# A nanobody against an Imm33-like domain

The target was an Imm33-like domain-containing protein from Pseudomonadota, and the binder was a nanobody of 118 residues.

Target sequence: MKDLQRTICEKYNSKFYGIDMNLKVGIAIQTLHLKPIHAVRVKPENGTNGWYIHCGEYSDDNDFYKPLCALHLDKYCPEIIKYLALEPEFNVITDREGYEDVWRTE

Starting nanobody: QVQLVESGGGLVQAGGSLRLSCAASGFTSSHIIVAWFRRAPGKEREFVAAITLRRGYPFYTDSVKGRFTISRDHAKNTVSLQMNSLRPEDTAVYYCATREGIFENYYWGQGTRVTVSA

Predicted starting complex, target first:
């Protein structure tokens, strides 16, 4: 997995920022059956990796995202794991069929 | 502010085709995706298809794959949904929507009604 994460970081001109698998991501588990998969990394704070993951439509409900230890992502959204070493400010849109759009917000 | 105007809805027999169009007054480089959603009476709004504006990559819900095609015309600044092999269950109001960021709600068009008769 780390080799694929390094390849992704090189492809999109990101430093290999990495991820702590014992820290949390925000994930909207109730949306994971939808398309497409969205992920965005903000600056990590207070026990998080800074990643927020949902599928389909965003909601601003206070409990839309749930905390999930990154160790468990292989059960919930394995398709996103290869992107998780990207630096903060990176955005990902992908699906379960190998398509990807990756960019950095200025 | 972007404005979205859908057109192309109507009544069609099962097995027929329609082409929906979404005209935008101002897709900018900051807009990331244009999507079509639909809402049948008494049901929740559901995703149908989307196209990313950076890569032009299409996404489809499973029930429309192989029947619907989403495309963008840069010259006309429109996004179209070609709907073939229509079924009565495709009956809905179809909405065009766009957004500038992943943490943003969609801006919605007014919708265009599609009715597929048996």
């Amino acid at each position: 997995m780390k080799d694929l994460q390094r390849t992704i970081c090189e492809k999109y001109n990101s430093k290999f920022y990495g991820i702590d698998m014992n820290l949390k991501v925000g994930i909207a588990i109730q949306t994971l059956h939808l398309k497409p998969i969205h992920a965005v990394r903000v600056k990590p704070e207070n026990g998080t990796n800074g990643w927020y993951i949902h599928c389909g439509e965003y909601s601003d409900d206070n409990d839309f995202y749930k905390p999930l230890c990154a160790l468990h992502l292989d059960k919930y959204c394995p398709e996103i794991i290869k992107y998780l070493a990207l630096e903060p400010e990176f955005n990902v849109i992908t699906d379960r069929e190998g398509y990807e759009d990756v960019w950095r917000t200025e | 502010q972007v404005q979205l105007v859908e057109s192309g809805g109507g009544l069609v027999q099962a097995g027929g085709s329609l082409r929906l169009s979404c005209a935008a007054s101002g897709f900018t480089s900051s807009h990331i995706i244009v999507a079509w959603f639909r809402r049948a009476p008494g049901k929740e709004r559901e995703f149908v298809a989307a196209i990313t504006l950076r890569r032009g990559y299409p996404f489809y819900t499973d029930s429309v794959k192989g029947r619907f095609t989403i495309s963008r015309d840069h010259a006309k600044n429109t996004v179209s949904l070609q709907m073939n092999s229509l079924r009565p269950e495709d009956t809905a109001v179809y909405y065009c929507a766009t957004r500038e960021g992943i943490f943003e709600n969609y801006y919605w068009g007014q919708g265009t009604r599609v009715t597929v008769s048996a």

The target site lay across strands bearing His38, Val40, Asn91, Ile93, Asp101 and Trp103. Adjoining loops supplied the rings of Pro36, Tyr58, Tyr65 and Tyr99 and the acidic groups of Glu57, Asp60 and Asp95. Numbering is sequential along each chain and follows no antibody scheme. All structures and binding outcomes were computed, not measured. Each design was made from the best one so far, called the baseline.

## Arginine in place of Tyr57

With arginine in place of Tyr57 in CDR2, the nanobody was predicted to bind more weakly than the starting baseline. The tyrosine had hydrogen-bonded to target Asp95 and rested against target Tyr99. The variant could not be placed reliably, so the cause remained uncertain, and tyrosine stayed.

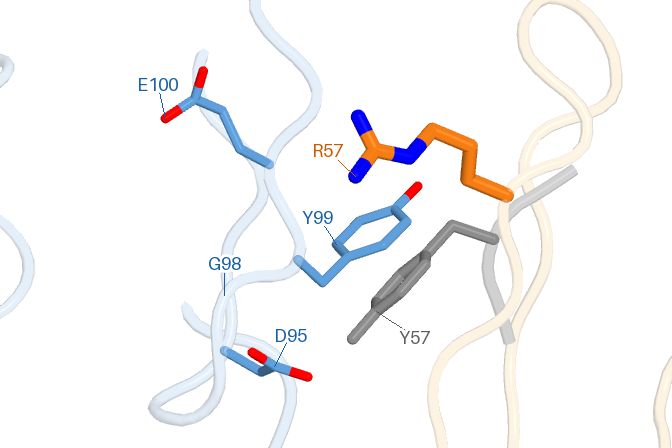
Arginine (new, orange) in place of Tyr57 (old, gray), with target residues including Asp95 and Tyr99 in blue. In every panel, a dashed line is a polar contact in that particular model; the text goes by what most predictions agree on, which may be fewer bonds.

## Threonine in place of Ile102

The design with threonine in place of Ile102 in CDR3 was expected to bind about as strongly as the baseline. Isoleucine had touched target His38, Val40 and Asn91; threonine left the histidine, kept the valine and hydrogen-bonded to the asparagine. That bond may have offset the lost packing. The baseline stood.

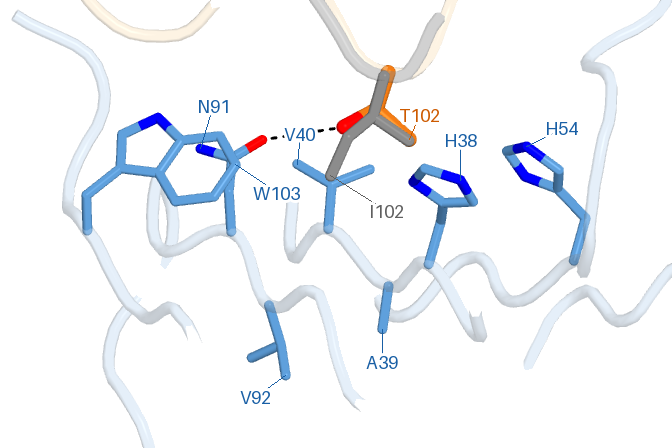
Threonine in place of Ile102, with target His38, Val40 and Asn91.

## Glycine in place of Glu104

According to the model, glycine in place of Glu104 in CDR3 likely enhanced binding. Both residues only grazed target Tyr58, but neighboring binder Phe103 now reached target Val42. Glycine may have let the loop settle more comfortably, while also removing a negative charge near an acidic surface. This design became the baseline.

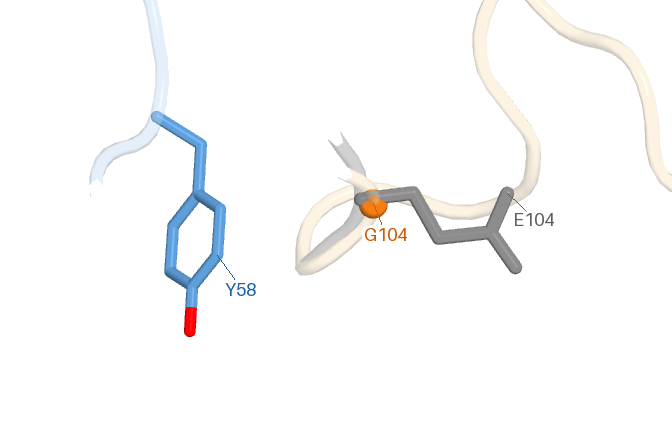
Glycine in place of Glu104, beside target Tyr58.

## Glutamate in place of Tyr106

Applied to the baseline, glutamate in place of Tyr106 in CDR3 was roughly neutral for predicted binding. The ring had lain against target Glu57, whereas glutamate found no lasting partner. Among other adjustments, binder Arg99 traded a hydrogen bond to target His38 for one to the backbone of target Tyr58, perhaps compensating. The mutation was not kept.

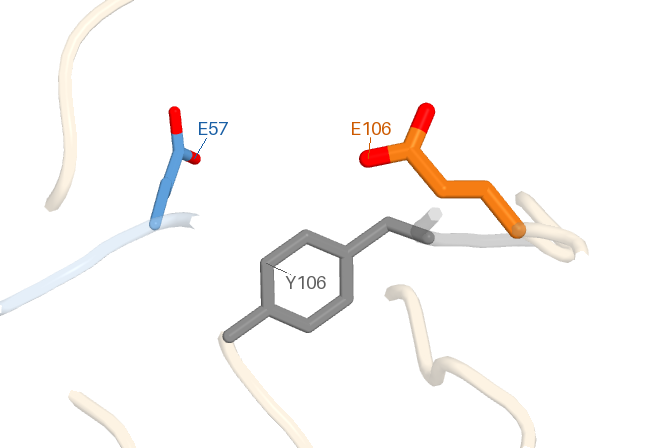
Glutamate in place of Tyr106, with target Glu57.

## Leucine in place of Asn105

Set against the baseline, the design with leucine in place of Asn105 was computed to bind more tightly. This CDR3 position gave up a hydrogen bond to target Asp60 and packed against target Tyr58. Covering an aromatic ring plausibly repaid more than a polar bond for which water competes. Although binder Phe37 lost contact with target Glu57, leucine was carried forward.

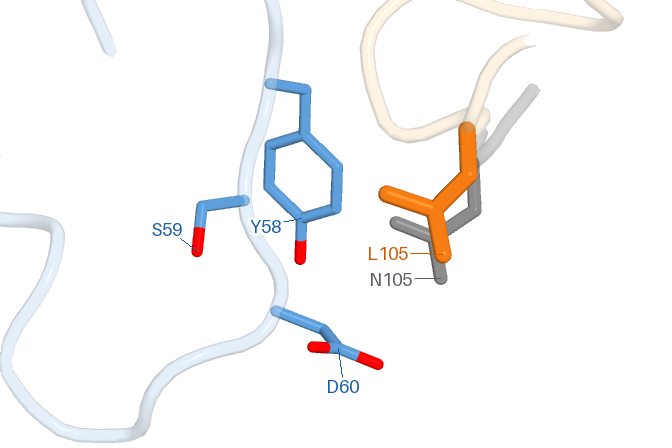
Leucine in place of Asn105, with target Tyr58, Ser59 and Asp60.

## Asparagine in place of Arg55

With asparagine in place of Arg55 in CDR2, expected binding was about as strong as before. Arginine had formed a salt bridge with target Asp101. Asparagine hydrogen-bonded to that residue and to target Tyr99, also packing against the latter, apparently a fair exchange for the charge pair. Arginine remained.

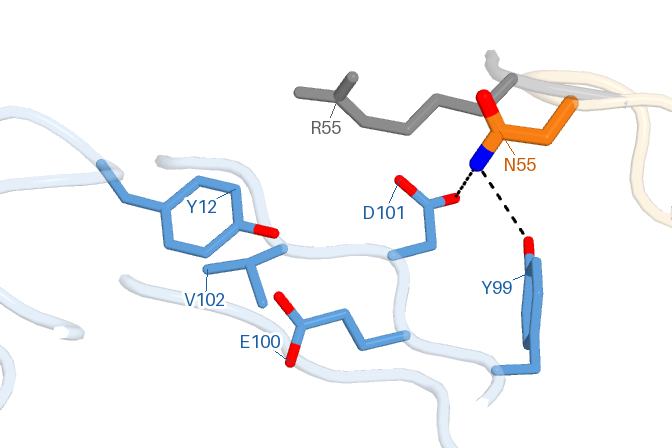
Asparagine in place of Arg55, with target Tyr99 and Asp101.

## Tryptophan in place of Gly104

The model indicated that tryptophan in place of Gly104 likely diminished binding. Despite its size, the indole merely brushed target Tyr58, as glycine had, and binder Ile102 lost contact with target Ile93. The bulk seemed to disturb the loop without adding useful packing, and glycine stayed.

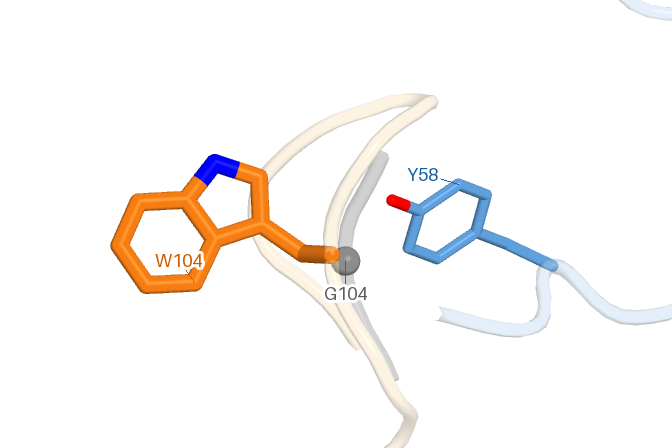
Tryptophan in place of Gly104, beside target Tyr58.

## Asparagine in place of Tyr57

Introduced into the baseline, asparagine in place of Tyr57 disfavored predicted binding. It preserved the packing against target Tyr99 and added a backbone hydrogen bond to it, but binder Asp62 came close to the like charge of target Glu97. That repulsion, or the loss of the broad ring, may have outweighed the new bond. The mutation was dropped.

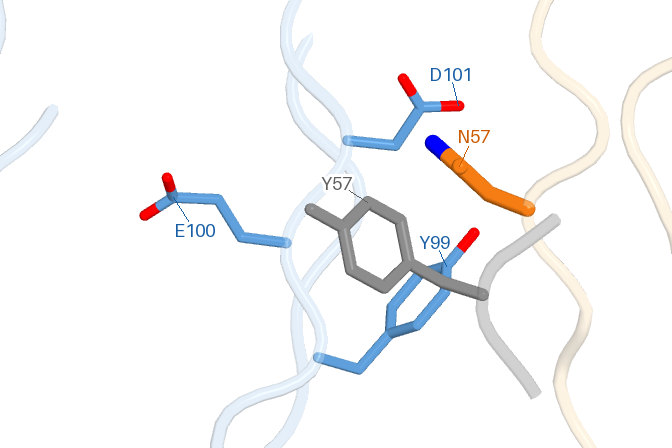
Asparagine in place of Tyr57, with target Tyr99, Glu100 and Asp101.

## Serine in place of Gly104

Compared with the baseline, the design with serine in place of Gly104 was predicted to bind more weakly. Contact with target Tyr58 remained marginal, while binder Arg55 lost its salt bridge to target Asp101 and binder Ile102 left target Ile93. Glycine was retained. Its advantage over glutamate, tryptophan and even small serine suggested that backbone freedom mattered here.

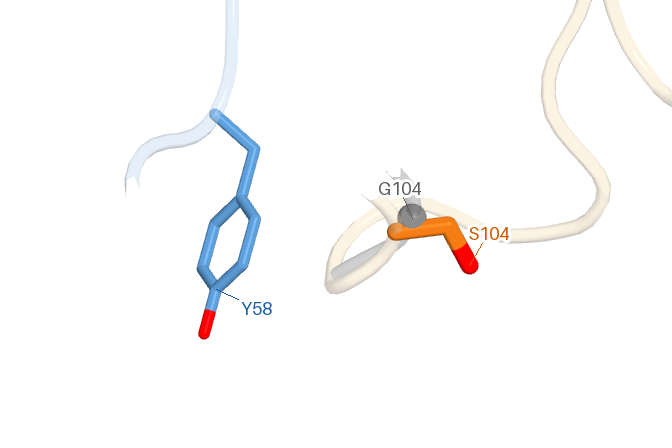
Serine in place of Gly104, beside target Tyr58.

## Alanine in place of Pro58

The design with alanine in place of Pro58 in CDR2 was expected to bind much like the baseline. Neither residue engaged the target consistently, and the loop apparently did not depend on proline's rigidity. The baseline was unchanged.

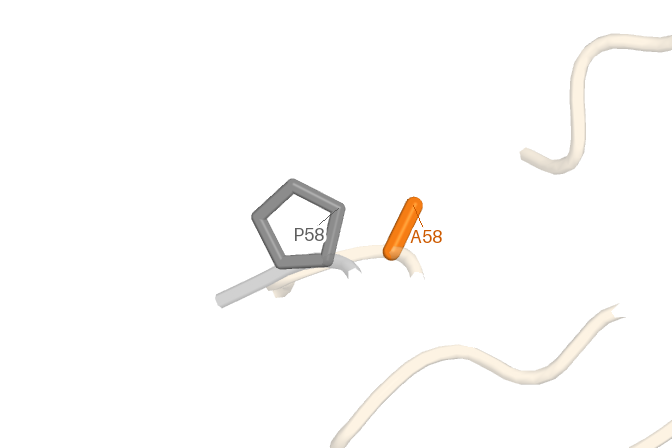
Alanine in place of Pro58, with no target residue near enough to draw.

## Tryptophan in place of Ile102

By the model's account, tryptophan in place of Ile102 likely strengthened binding. It kept isoleucine's contacts with target His38, Val40, Asn91 and Ile93, reached target His54 and Trp103, and hydrogen-bonded to the same asparagine. A broad ring with one donor plausibly suited this partly polar patch, although the whole nanobody also shifted, rearranging its CDR2 contacts. This design became the baseline.

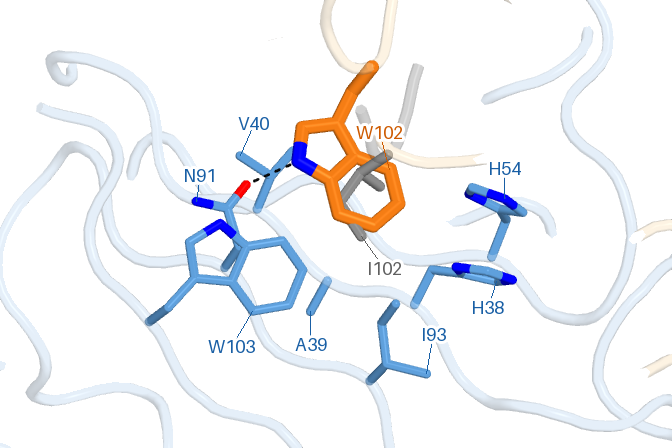
Tryptophan in place of Ile102, with target His38, Val40, His54, Asn91, Ile93 and Trp103.

## Asparagine in place of Arg99

Applied to this baseline, asparagine in place of Arg99 in CDR3 strongly disfavored predicted binding. Arginine had made a salt bridge with target Glu57 and leaned on target Tyr58; asparagine held no stable contact. Binder Tyr57 also parted from target Pro36 and Asp95. Arginine appeared to brace this particular arrangement, and it stayed.

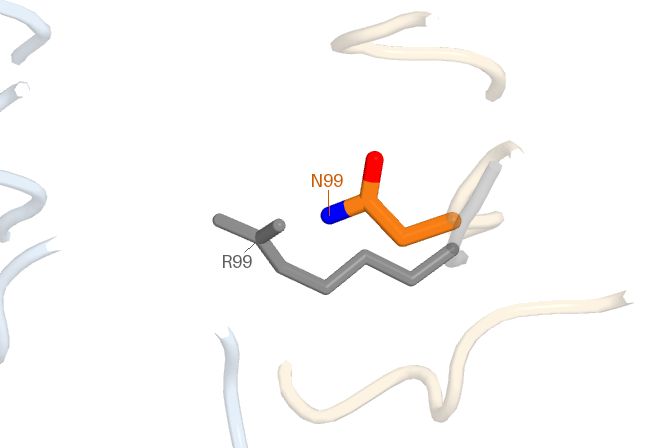
Asparagine in place of Arg99, with the old binder laid onto the new pose and no target residue near enough to draw.

## Mutations at Arg55, Phe59, Phe103 and Gly104

This design combined tyrosine in place of Arg55, threonine in place of both Phe59 and Phe103, and arginine in place of Gly104. It was predicted to bind far more weakly than the baseline and was set aside.

Binder Phe59 had covered target Pro36, His38, Gly56 and Glu57, and binder Phe103 had sat among target Val40, Val42, Tyr52, Tyr58 and Tyr65. Both rings were removed, along with the glycine and the arginine paired with target Asp101. No dependable complex emerged, and no single mutation could be blamed.

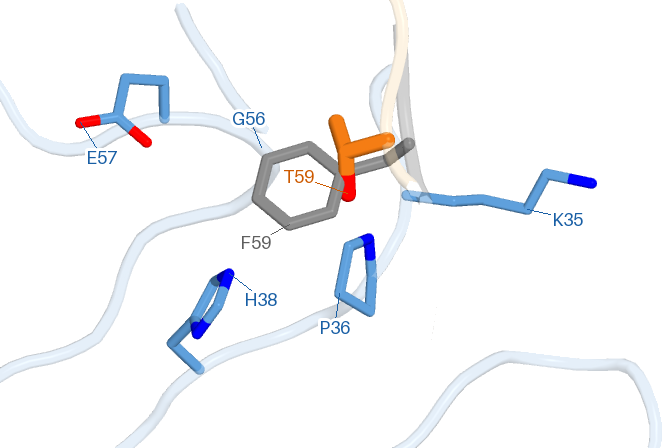
Threonine in place of Phe59, with the variant laid onto the earlier pose beside target Pro36, His38, Gly56 and Glu57.

## Isoleucine in place of Tyr57

The design with isoleucine in place of Tyr57 was expected to bind much less strongly. Tyrosine had packed against target Pro36, Asp95 and Tyr99 and hydrogen-bonded to the aspartate. The variant's placement was too uncertain to interpret, but charged, polar and aliphatic replacements had now all fallen short, suggesting a preference for the phenolic ring. Tyrosine was kept.

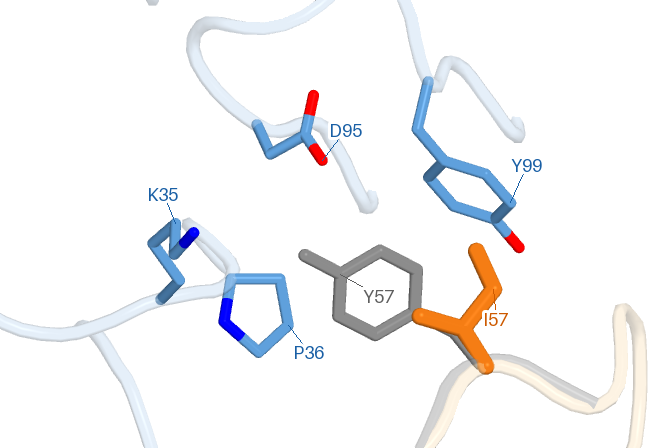
Isoleucine in place of Tyr57, with the variant laid onto the earlier pose beside target Pro36, Asp95 and Tyr99.

## Leucine in place of Ile33

In the model, leucine in place of Ile33 in CDR1 likely had no appreciable effect on binding. Both isomers only skimmed target Glu57, leaving little to gain or lose. The baseline stood.

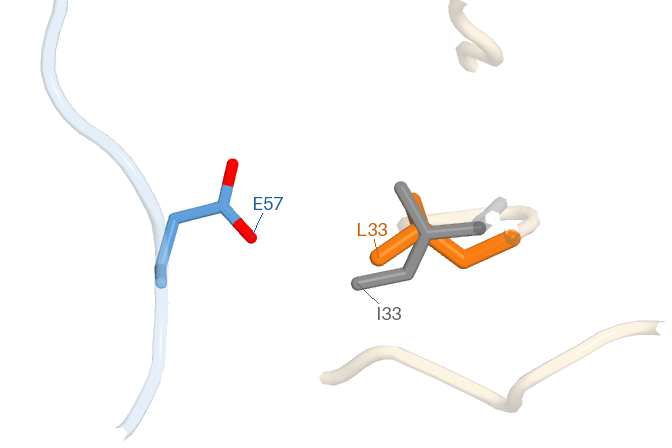
Leucine in place of Ile33, with target Glu57.

## Mutations at Ile33, Arg99, Trp102 and Phe103

This design carried leucine in place of Ile33, asparagine in place of Arg99, isoleucine in place of Trp102 and leucine in place of Phe103. Together they favored predicted binding, and all entered the baseline.

Binder Leu33 stayed peripheral, and Asn99 again gave up arginine's hold on target Glu57 and Tyr58. Binder Ile102 lacked the indole's hydrogen bond but lay against target His38, Ala39, Val40, Asn91 and Trp103. Binder Leu103 kept target Val40, Tyr58 and Tyr65 while releasing Val42 and Tyr52. Elsewhere, binder Ile32 reached target Ile93, and binder Phe59 regained target Asp95 and Tyr99.

Asparagine had been very costly alongside binder Trp102, so the smaller CDR3 side chains may have allowed a fit that no longer needed arginine. The gain could not be assigned to any one mutation.

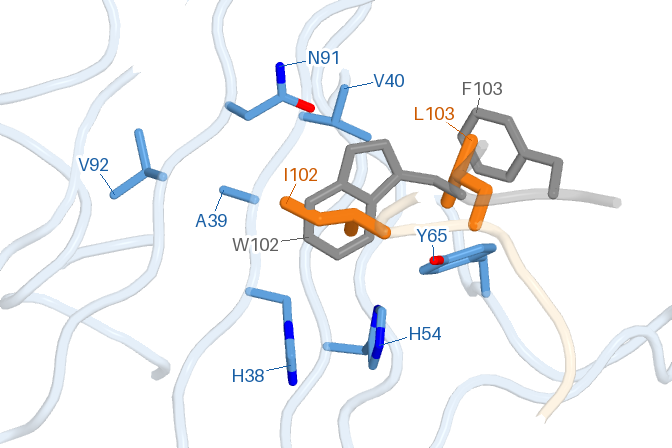
Isoleucine in place of Trp102 and leucine in place of Phe103, with target His38, Val40, Tyr65 and Asn91.

## Glycine in place of Arg55

Against the new baseline, the design with glycine in place of Arg55 was computed to bind more weakly. Arginine had packed against target Tyr99 and formed a salt bridge with target Asp101, which glycine scarcely reached. A backbone hydrogen bond between binder Tyr60 and target Lys35 also disappeared. Since asparagine had been tolerated, polar contact seemed more important than charge itself. Arginine stayed.

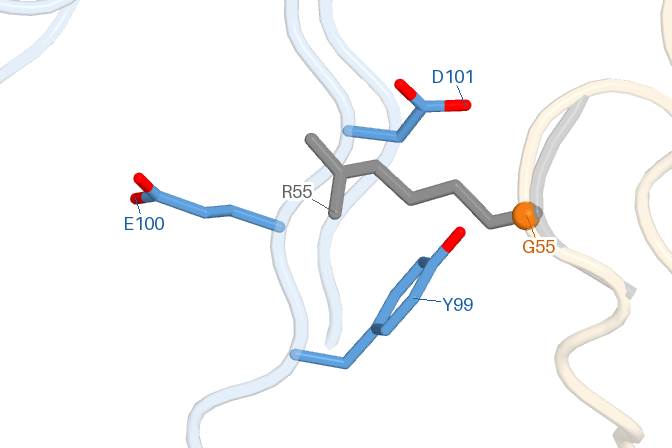
Glycine in place of Arg55, with target Tyr99, Glu100 and Asp101.

## Mutations at Leu33, Arg54, Leu103 and Tyr106

This design had tryptophan in place of Leu33, asparagine in place of Arg54, isoleucine in place of Leu103 and leucine in place of Tyr106. It was expected to bind far less strongly and was not adopted.

The nanobody shifted, and its Trp33 met target Tyr58. Binder Asn54 still touched target Trp103 but replaced the salt bridge to target Asp101 with a hydrogen bond. Binder position 103 moved from target Val40, Tyr58 and Tyr65 to Val42 and Tyr52, and position 106 from target Glu57 to Asp60. The new contacts apparently did not repay those lost, though the individual effects could not be separated.

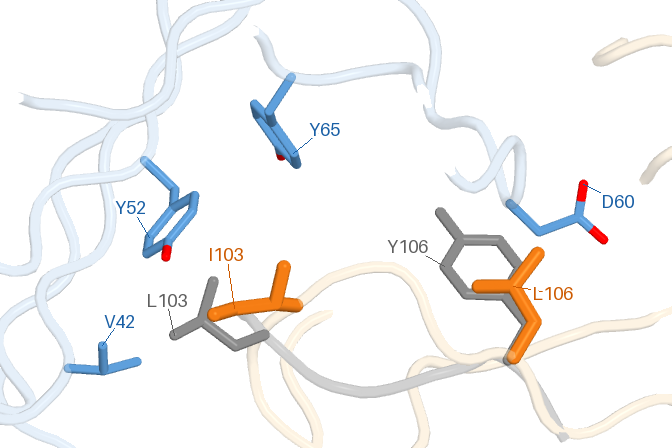
Isoleucine in place of Leu103 and leucine in place of Tyr106, with the old binder laid onto the new pose beside target Val42, Tyr52, Asp60 and Tyr65.

## The final design and the target's preferences

The best design was predicted to bind far better than the starting nanobody, with a confidently modelled interface. Its new residues were Leu33, Asn99, Leu103, Gly104 and Leu105, while position 102 had returned to isoleucine.

Final nanobody: QVQLVESGGGLVQAGGSLRLSCAASGFTSSHILVAWFRRAPGKEREFVAAITLRRGYPFYTDSVKGRFTISRDHAKNTVSLQMNSLRPEDTAVYYCATNEGILGLYYWGQGTRVTVSA

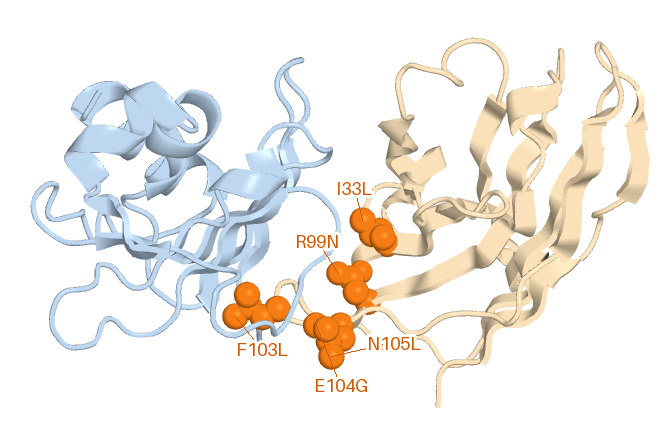
The final complex, with the target pale blue, the binder pale orange and side chains that differ from the start as orange spheres.

In CDR3, the predictions favored nonpolar side chains around a glycine: binder Ile102 on the target strands near His38, Val40 and Asn91, binder Leu103 among target Val40, Tyr58 and Tyr65, and binder Leu105 against target Tyr58. Tryptophan also served at binder position 102, but in an arrangement that appeared to need Arg99, so these positions were best judged together.

In CDR2, they favored tyrosine at 57 against target Tyr99, and arginine or asparagine at 55 to engage target Asp101. Binder Arg54 paired with the same aspartate, binder Phe59 covered target Pro36, Asp95 and Tyr99, and Ile32 of CDR1 met target Ile93 and Trp103, although none of these three was tested alone. Binder positions 33, 58 and 106 each tolerated the single replacement tried.

The predictions argued against replacing the binder's Tyr57, adding a side chain at 104, removing the side chain at 55, or giving up several established contacts without recovering comparable packing elsewhere.